Nanobody design against a phage tail assembly chaperone

The starting design is a nanobody modelled against a tail assembly chaperone from an uncultured Caudovirales phage, possibly a single domain of that protein. Nothing here rests on measurement: all structures and outcomes are computed.

Target sequence: MATTVYDLLDIELSDGTTITLRPLPIKQLRRFMDVINDMQKTENESEDAAMEIFIKAAMICLQTLRPDLANDKDKFEEVVEIPTMMKILEVVGGLKLTDPNLLGAALVGTN

Starting nanobody, numbered sequentially along the chain: QVQLVESGGGLVQPGRSLRLSCAASGYLFRFLAVAWYRQAPGKQRELVASITMDGDTDYADSVKGRFTISRDNGKNTVYLQMNSLKPEDTAVYYCNVPFLNYWGQGTQVTVSS

Backbone model:
Amino acid sequence: MATTVYDLLDIELSDGTTITLRPLPIKQLRRFMDVINDMQKTENESEDAAMEIFIKAAMICLQTLRPDLANDKDKFEEVVEIPTMMKILEVVGGLKLTDPNLLGAALVGTN
Amino acid sequence: QVQLVESGGGLVQPGRSLRLSCAASGYLFRFLAVAWYRQAPGKQRELVASITMDGDTDYADSVKGRFTISRDNGKNTVYLQMNSLKPEDTAVYYCNVPFLNYWGQGTQVTVSS
């Protein structure tokens, strides 16, 4: 695989508007990681609980790009579909979704 | 509770193949990366292979060229094709969604004469 450099990516929301995704500033990334770390403390969390955490994290990712969506959960949920939200988390949040060290790969007491 | 269910393990002779399956019942699975880990007795759990939502894969050096991870989002399933199995591949294999900290209960693979 060639060296990956994050390119800017345009995504279309369900209301027809377009966002050009950019990496988070460090302050916002820290807030994002705090939210994600809370999810990682609970094994086998329900999908509904995980969805709420994803929404919160994705809203942080939009704080500078679309503050109207970042500050209005109902509006965010109306125009951002699940695949779009996951792309936002990956591209803007800078998460390596396959990074086992993100989740503490060694499990104690797992049966 | 929604879980990952591994299947396809068993006892096989060296040089043979097995195909493991990891099936999920939730709606988020197809949007998330999935990994296979293995744990031999007395050893730490180690990453074997991973696959992203977009299909990008990565492998541990010890299995490159022999194992292939793939996904079928229509069946909500991820597979691990294990070819040219060796005794050192003997372990319990676990399916995992790292971002959600979801783990399956494991399937035993034993490679022995």

The binder sits on a hydrophobic helical face and its neighbouring loops. In CDR1, Y27 and L28 lie against target E47 and M51, while F31 and L32 cover target I82, P83, F54 and M86. Binder A33 and T52 touch target T98. In CDR3, F99 rests among target M39, F54, L95 and L97, L100 meets target F54, and N101 and Y102 follow the target's E43–E45 loop. Each round makes substitutions in the working design, the best so far, and is judged against it.

Round 1. If the binder takes on F31Y in CDR1, its engagement with the target will likely be preserved. Tyrosine keeps the ring's contacts with target I82 and P83 and also reaches M86. The hydroxyl seems tolerated without adding much, and F31 stays.

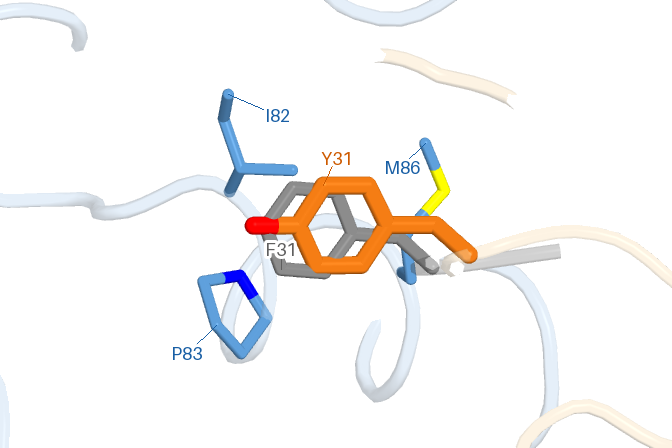
F31Y beside target I82, P83 and M86, with the old side chain gray, the new one orange and target residues blue. In every panel, a dashed line is a polar contact in that particular model; the text follows the consensus of the predictions, so the two can differ.

Round 2. Against the working design, the Y27R variant ties on predicted affinity. The tyrosine lies against target E47, M51 and I82 and hydrogen-bonds to D48. Arginine might suit those acidic neighbours, but its placement is uncertain, so contacts cannot explain the tie. Y27 stays.

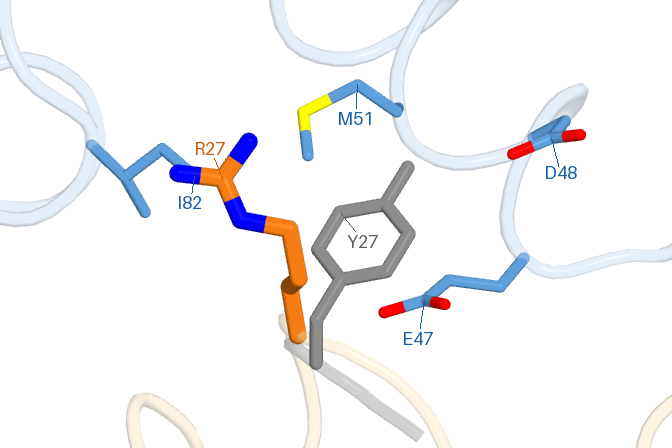
Y27R with target E47, D48, M51 and I82.

Round 3. For F99L in CDR3, the affinity prediction is a large improvement over the working design. Leucine keeps target M39, F54 and L97 and gives up L95. Binder P98 gains a backbone hydrogen bond to target Q40 and contact with T98, and binder M53 reaches target P83, though binder Y27 and T52 each lose some packing. A smaller, branched side chain may let the loop settle better into this hydrophobic patch. F99L is carried forward.

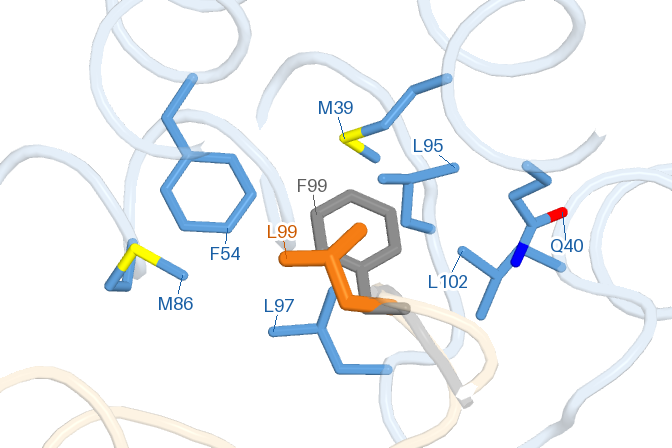
F99L among target M39, Q40, F54, L95 and L97.

Round 4. Introduced into the working design, Y102W produces no net change in predicted binding. This CDR3 tyrosine now only grazes target N44, and tryptophan merely brushes N44 and E47. The larger ring apparently finds little to rest on, so Y102 stays.

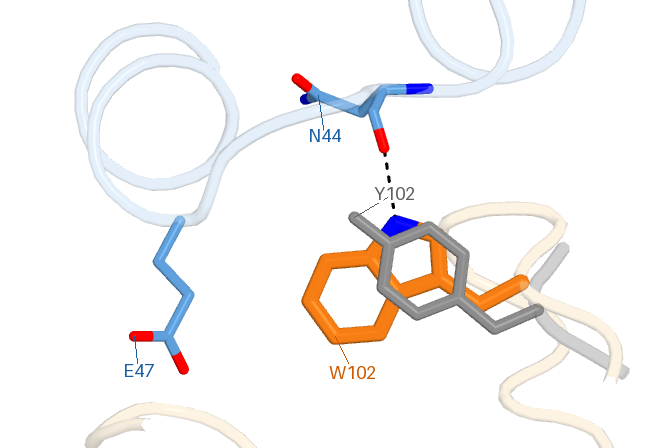
Y102W near target N44 and E47.

Round 5. Under A35Y, computed affinity for the target goes down. The CDR1 alanine lightly touches target T98, whereas tyrosine finds no lasting partner. The binder shifts, and its A33, S50 and P98 all lose target T98, which suggests that the added bulk disturbs the seating of that loop. A35 stays.

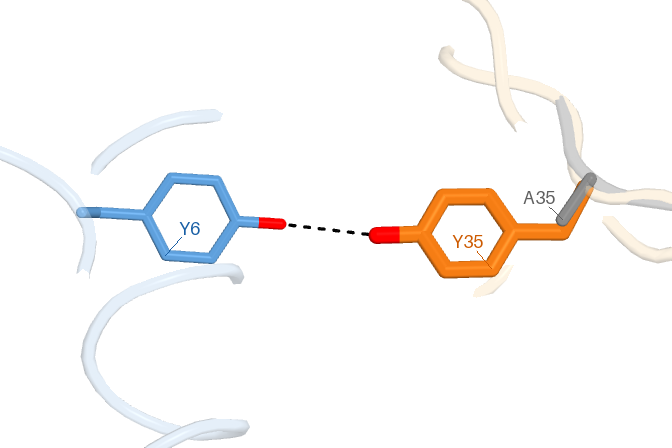
A35Y with target Y6, the old binder laid onto the new pose.

Round 6. As for Y27P, the binder is predicted to end up binding worse. Proline touches target E47 and I82 but gives up the backbone hydrogen bond to E47 and the side-chain bond to D48. The pose moves, adding hydrophobic contacts for binder L28, F31 and L99 while pulling binder A33, Y37 and S50 off target T98 and P100. In this background the losses seem to outweigh the gains, and Y27 stays.

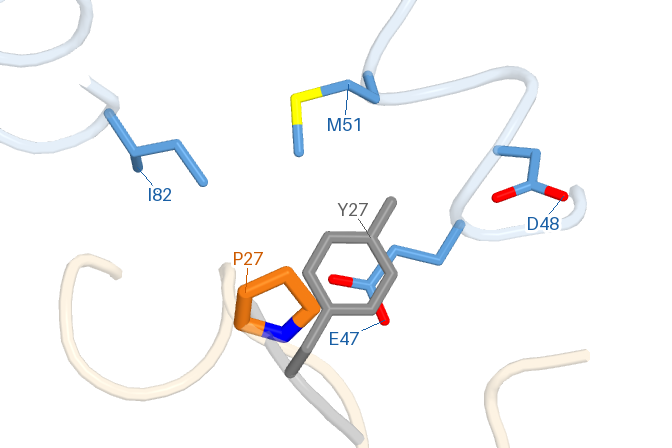
Y27P with target E47, D48, M51 and I82.

Round 7. If the binder takes on A33R and Y102W together, its engagement will likely be unchanged. In a shifted pose, CDR1 position 33 trades target L97 and T98 for P100, and the tryptophan rests on target E47. Binder Y37 gains a hydrogen bond to the backbone of target P100, while binder S50 and P98 leave target T98. The exchanges appear to cancel, and neither substitution is kept.

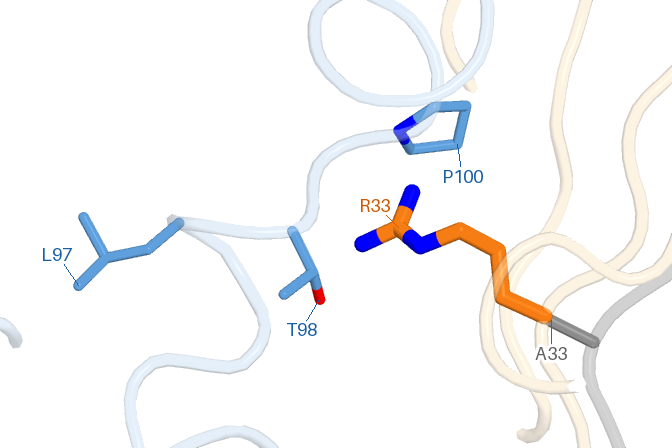
A33R beside target L97, T98 and P100.

Round 8. Against the working design, the variant with G26Y, Y27F and L28I loses heavily on predicted affinity. All three original CDR1 residues meet target E47, with Y27 and L28 bonding to it through their backbones. The new residues cannot be placed reliably. Replacing a flexible glycine, removing a hydroxyl or adding branching near the backbone could each upset the loop, but none can be singled out. All are dropped.

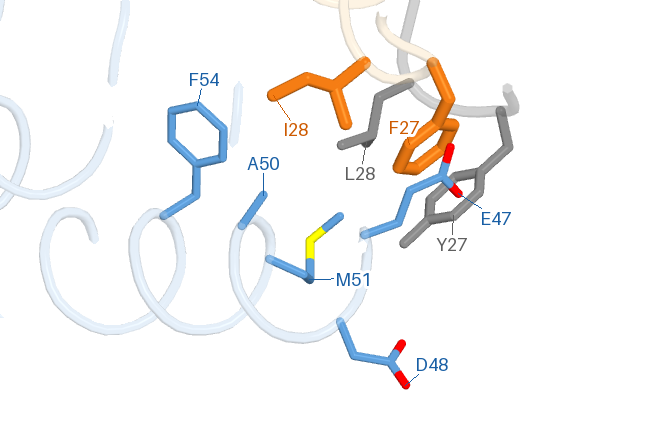
L28I and Y27F with target E47, D48, A50, M51 and F54.

Round 9. For P98R in CDR3, the affinity prediction is a decline from the working design. Proline sits against target L97, T98 and D99, with a backbone hydrogen bond to Q40. Arginine loses that bond and only skims target Q40, L97 and L107, and the shifted binder loses packing on target T98 and P100. Proline's compact, rigid ring probably helps shape the loop, and it stays.

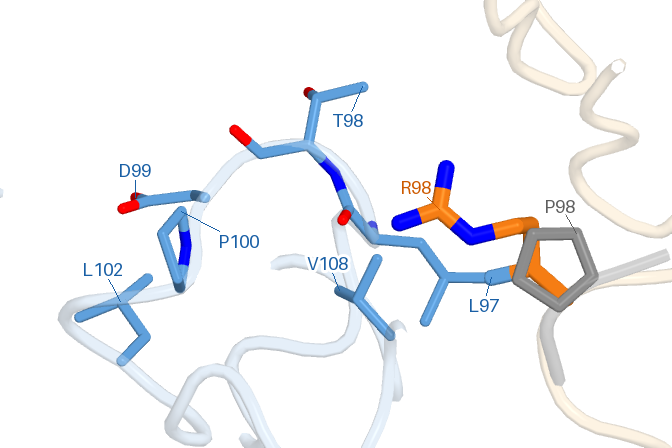
P98R beside target L97, T98, D99, P100 and L102.

Round 10. Introduced together, Y27P, F31Y and Y102W produce a predicted gain in binding. Proline again exchanges hydrogen bonds for packing on target E47 and I82, and tyrosine again reaches target M86. In the adjusted pose, tryptophan now lies firmly against target N44 and E47 and hydrogen-bonds to the E45 backbone. Binder L28 adds target A50 and M51, though binder V2, A33 and Y37 lose contacts. None of these substitutions helped alone, so they probably depend on one another. All three are carried forward.

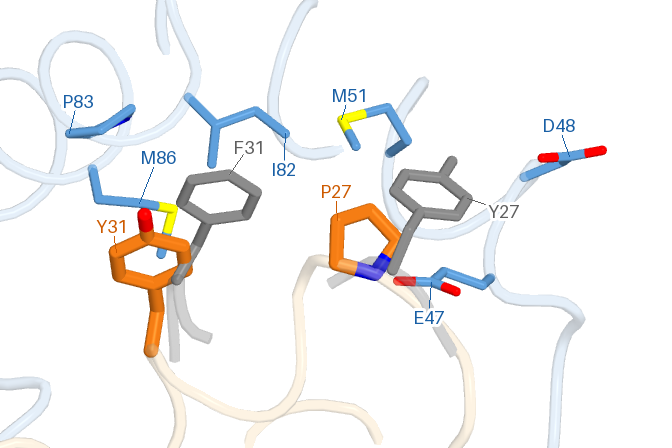
F31Y and Y27P with target E47, D48, M51, I82, P83 and M86.

Round 11. Under A33R and L100N, computed affinity goes up. Where alanine only grazes target L97, arginine extends along target P100 and L103. In CDR3, asparagine keeps target M39 but releases the leucine's contacts with A50 and F54. The binder shifts, and its framework V2 meets target N44 with a backbone-to-backbone hydrogen bond. Better seating at the edges may repay the lost hydrophobic contact, though the credit cannot be divided. Both substitutions are kept.

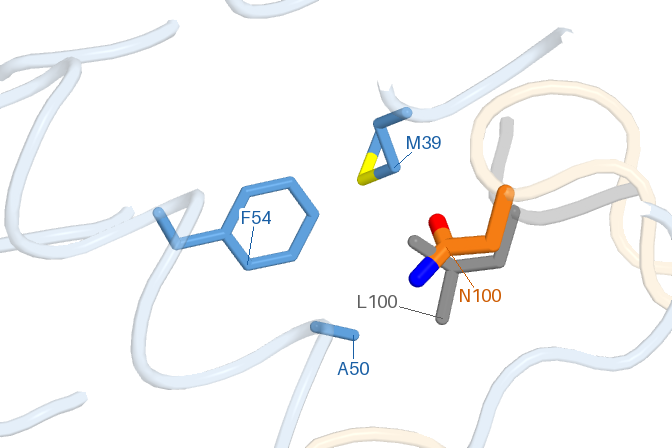
L100N near target M39, A50 and F54.

Round 12. As for N100S, the binder is expected to end up binding far worse. Serine touches target F54 instead of M39, and the pose shifts, separating binder V2 from target N44 and binder P27 from target I82. Leucine and asparagine both reach M39, so serine may be too short to support this arrangement. N100 stays.

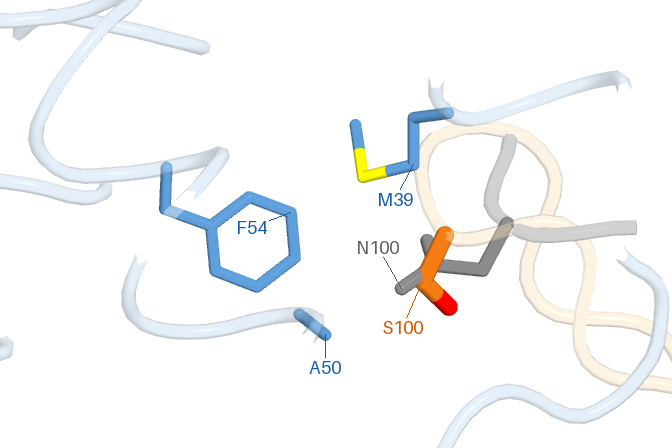
N100S near target M39, A50 and F54.

Round 13. If the binder takes on N101F, its engagement will likely be severely impaired. This CDR3 asparagine nestles against target Q40 and E43, hydrogen-bonds to the Q40 backbone and pairs its own backbone with target N44. The model gives no dependable position for phenylalanine, but a bulky ring unable to make such side-chain bonds plausibly misfits this polar spot. Binder N101 stays.

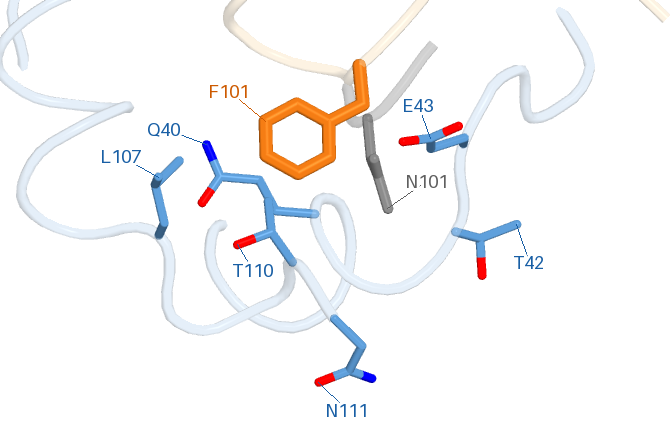
N101F with target Q40, T42, E43 and L107.

Round 14. Against the working design, the G26R variant loses on predicted affinity. The CDR1 glycine has only a glancing contact with target E47. Arginine hydrogen-bonds to target T42 and the M39 backbone and lies against E43, but with the binder docked differently. Those bonds apparently do not make up for leaving the earlier pose, and G26 stays.

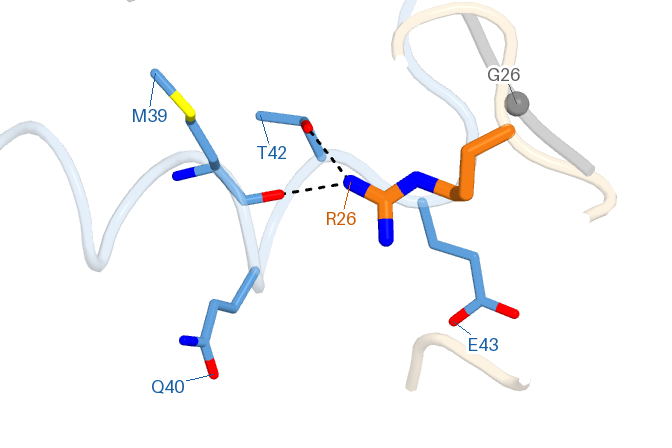
G26R with target M39, Q40, T42 and E43, the old binder laid onto the new pose.

Round 15. For D58N in CDR2, the affinity prediction is an improvement over the working design. Aspartate has no persistent target contact, whereas asparagine rests on target P100. Binder R33 gains hydrogen bonds to the backbones of target K96 and L102, and binder S50 to that of target P100. Removing a negative charge near target D99 may let this loop draw closer. D58N is carried forward.

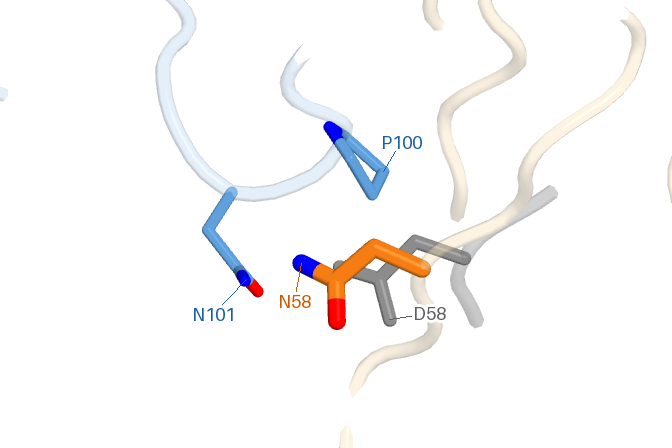
D58N beside target P100 and N101.

Round 16. Introduced together, Y31K and S50R produce a large predicted loss in binding. Lysine puts a charge where the ring covers target I82, P83 and M86, and arginine replaces a small CDR2 residue bonded to the backbone of target P100. Either could be disruptive, but their positions are too uncertain to say which. Neither is kept.

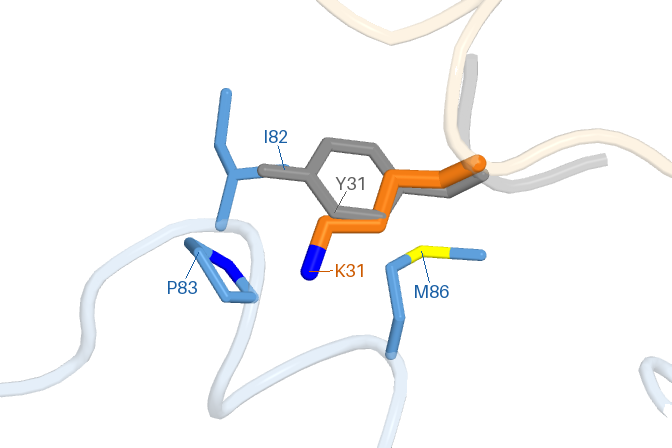
Y31K with target I82, P83 and M86, the variant laid onto the earlier design's pose.

The best design is that of round 15, carrying Y27P, F31Y, A33R, D58N, F99L, L100N and Y102W. Its interface is modelled with confidence, and it is predicted to bind far better than the start.

Final sequence: QVQLVESGGGLVQPGRSLRLSCAASGPLFRYLRVAWYRQAPGKQRELVASITMDGDTNYADSVKGRFTISRDNGKNTVYLQMNSLKPEDTAVYYCNVPLNNWWGQGTQVTVSS

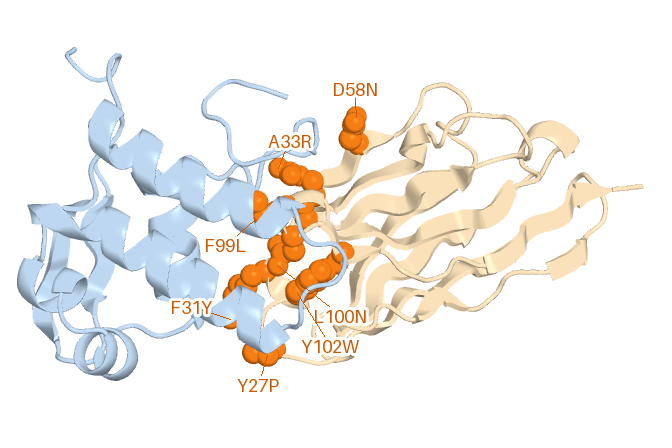
The final complex, with the target pale blue, the binder pale orange and side chains that differ from the start as orange spheres.

On the hydrophobic face, the predictions favor leucine over phenylalanine at binder position 99, against target M39, F54 and L95. Binder L28 and L32 also cover target F54, and an aromatic ring at binder 31 covers target I82, P83 and M86. Along the target's Q40–E47 stretch, they favor asparagine at binder 101 for backbone hydrogen bonding and a side chain at binder 100 that reaches target M39. Proline at binder 27 and tryptophan at 102 are favored as a set with Y31.

At the target's K96–L103 loop, the predictions favor polar side chains that meet its backbone or rest on P100: binder R33, adopted alongside N100, a small S50 and a neutral N58, with binder P98 packed nearby. They disfavor tyrosine at binder 35, arginine at 26 or 98, serine at 100 and phenylalanine at 101, as well as the combinations G26Y/Y27F/L28I and Y31K/S50R.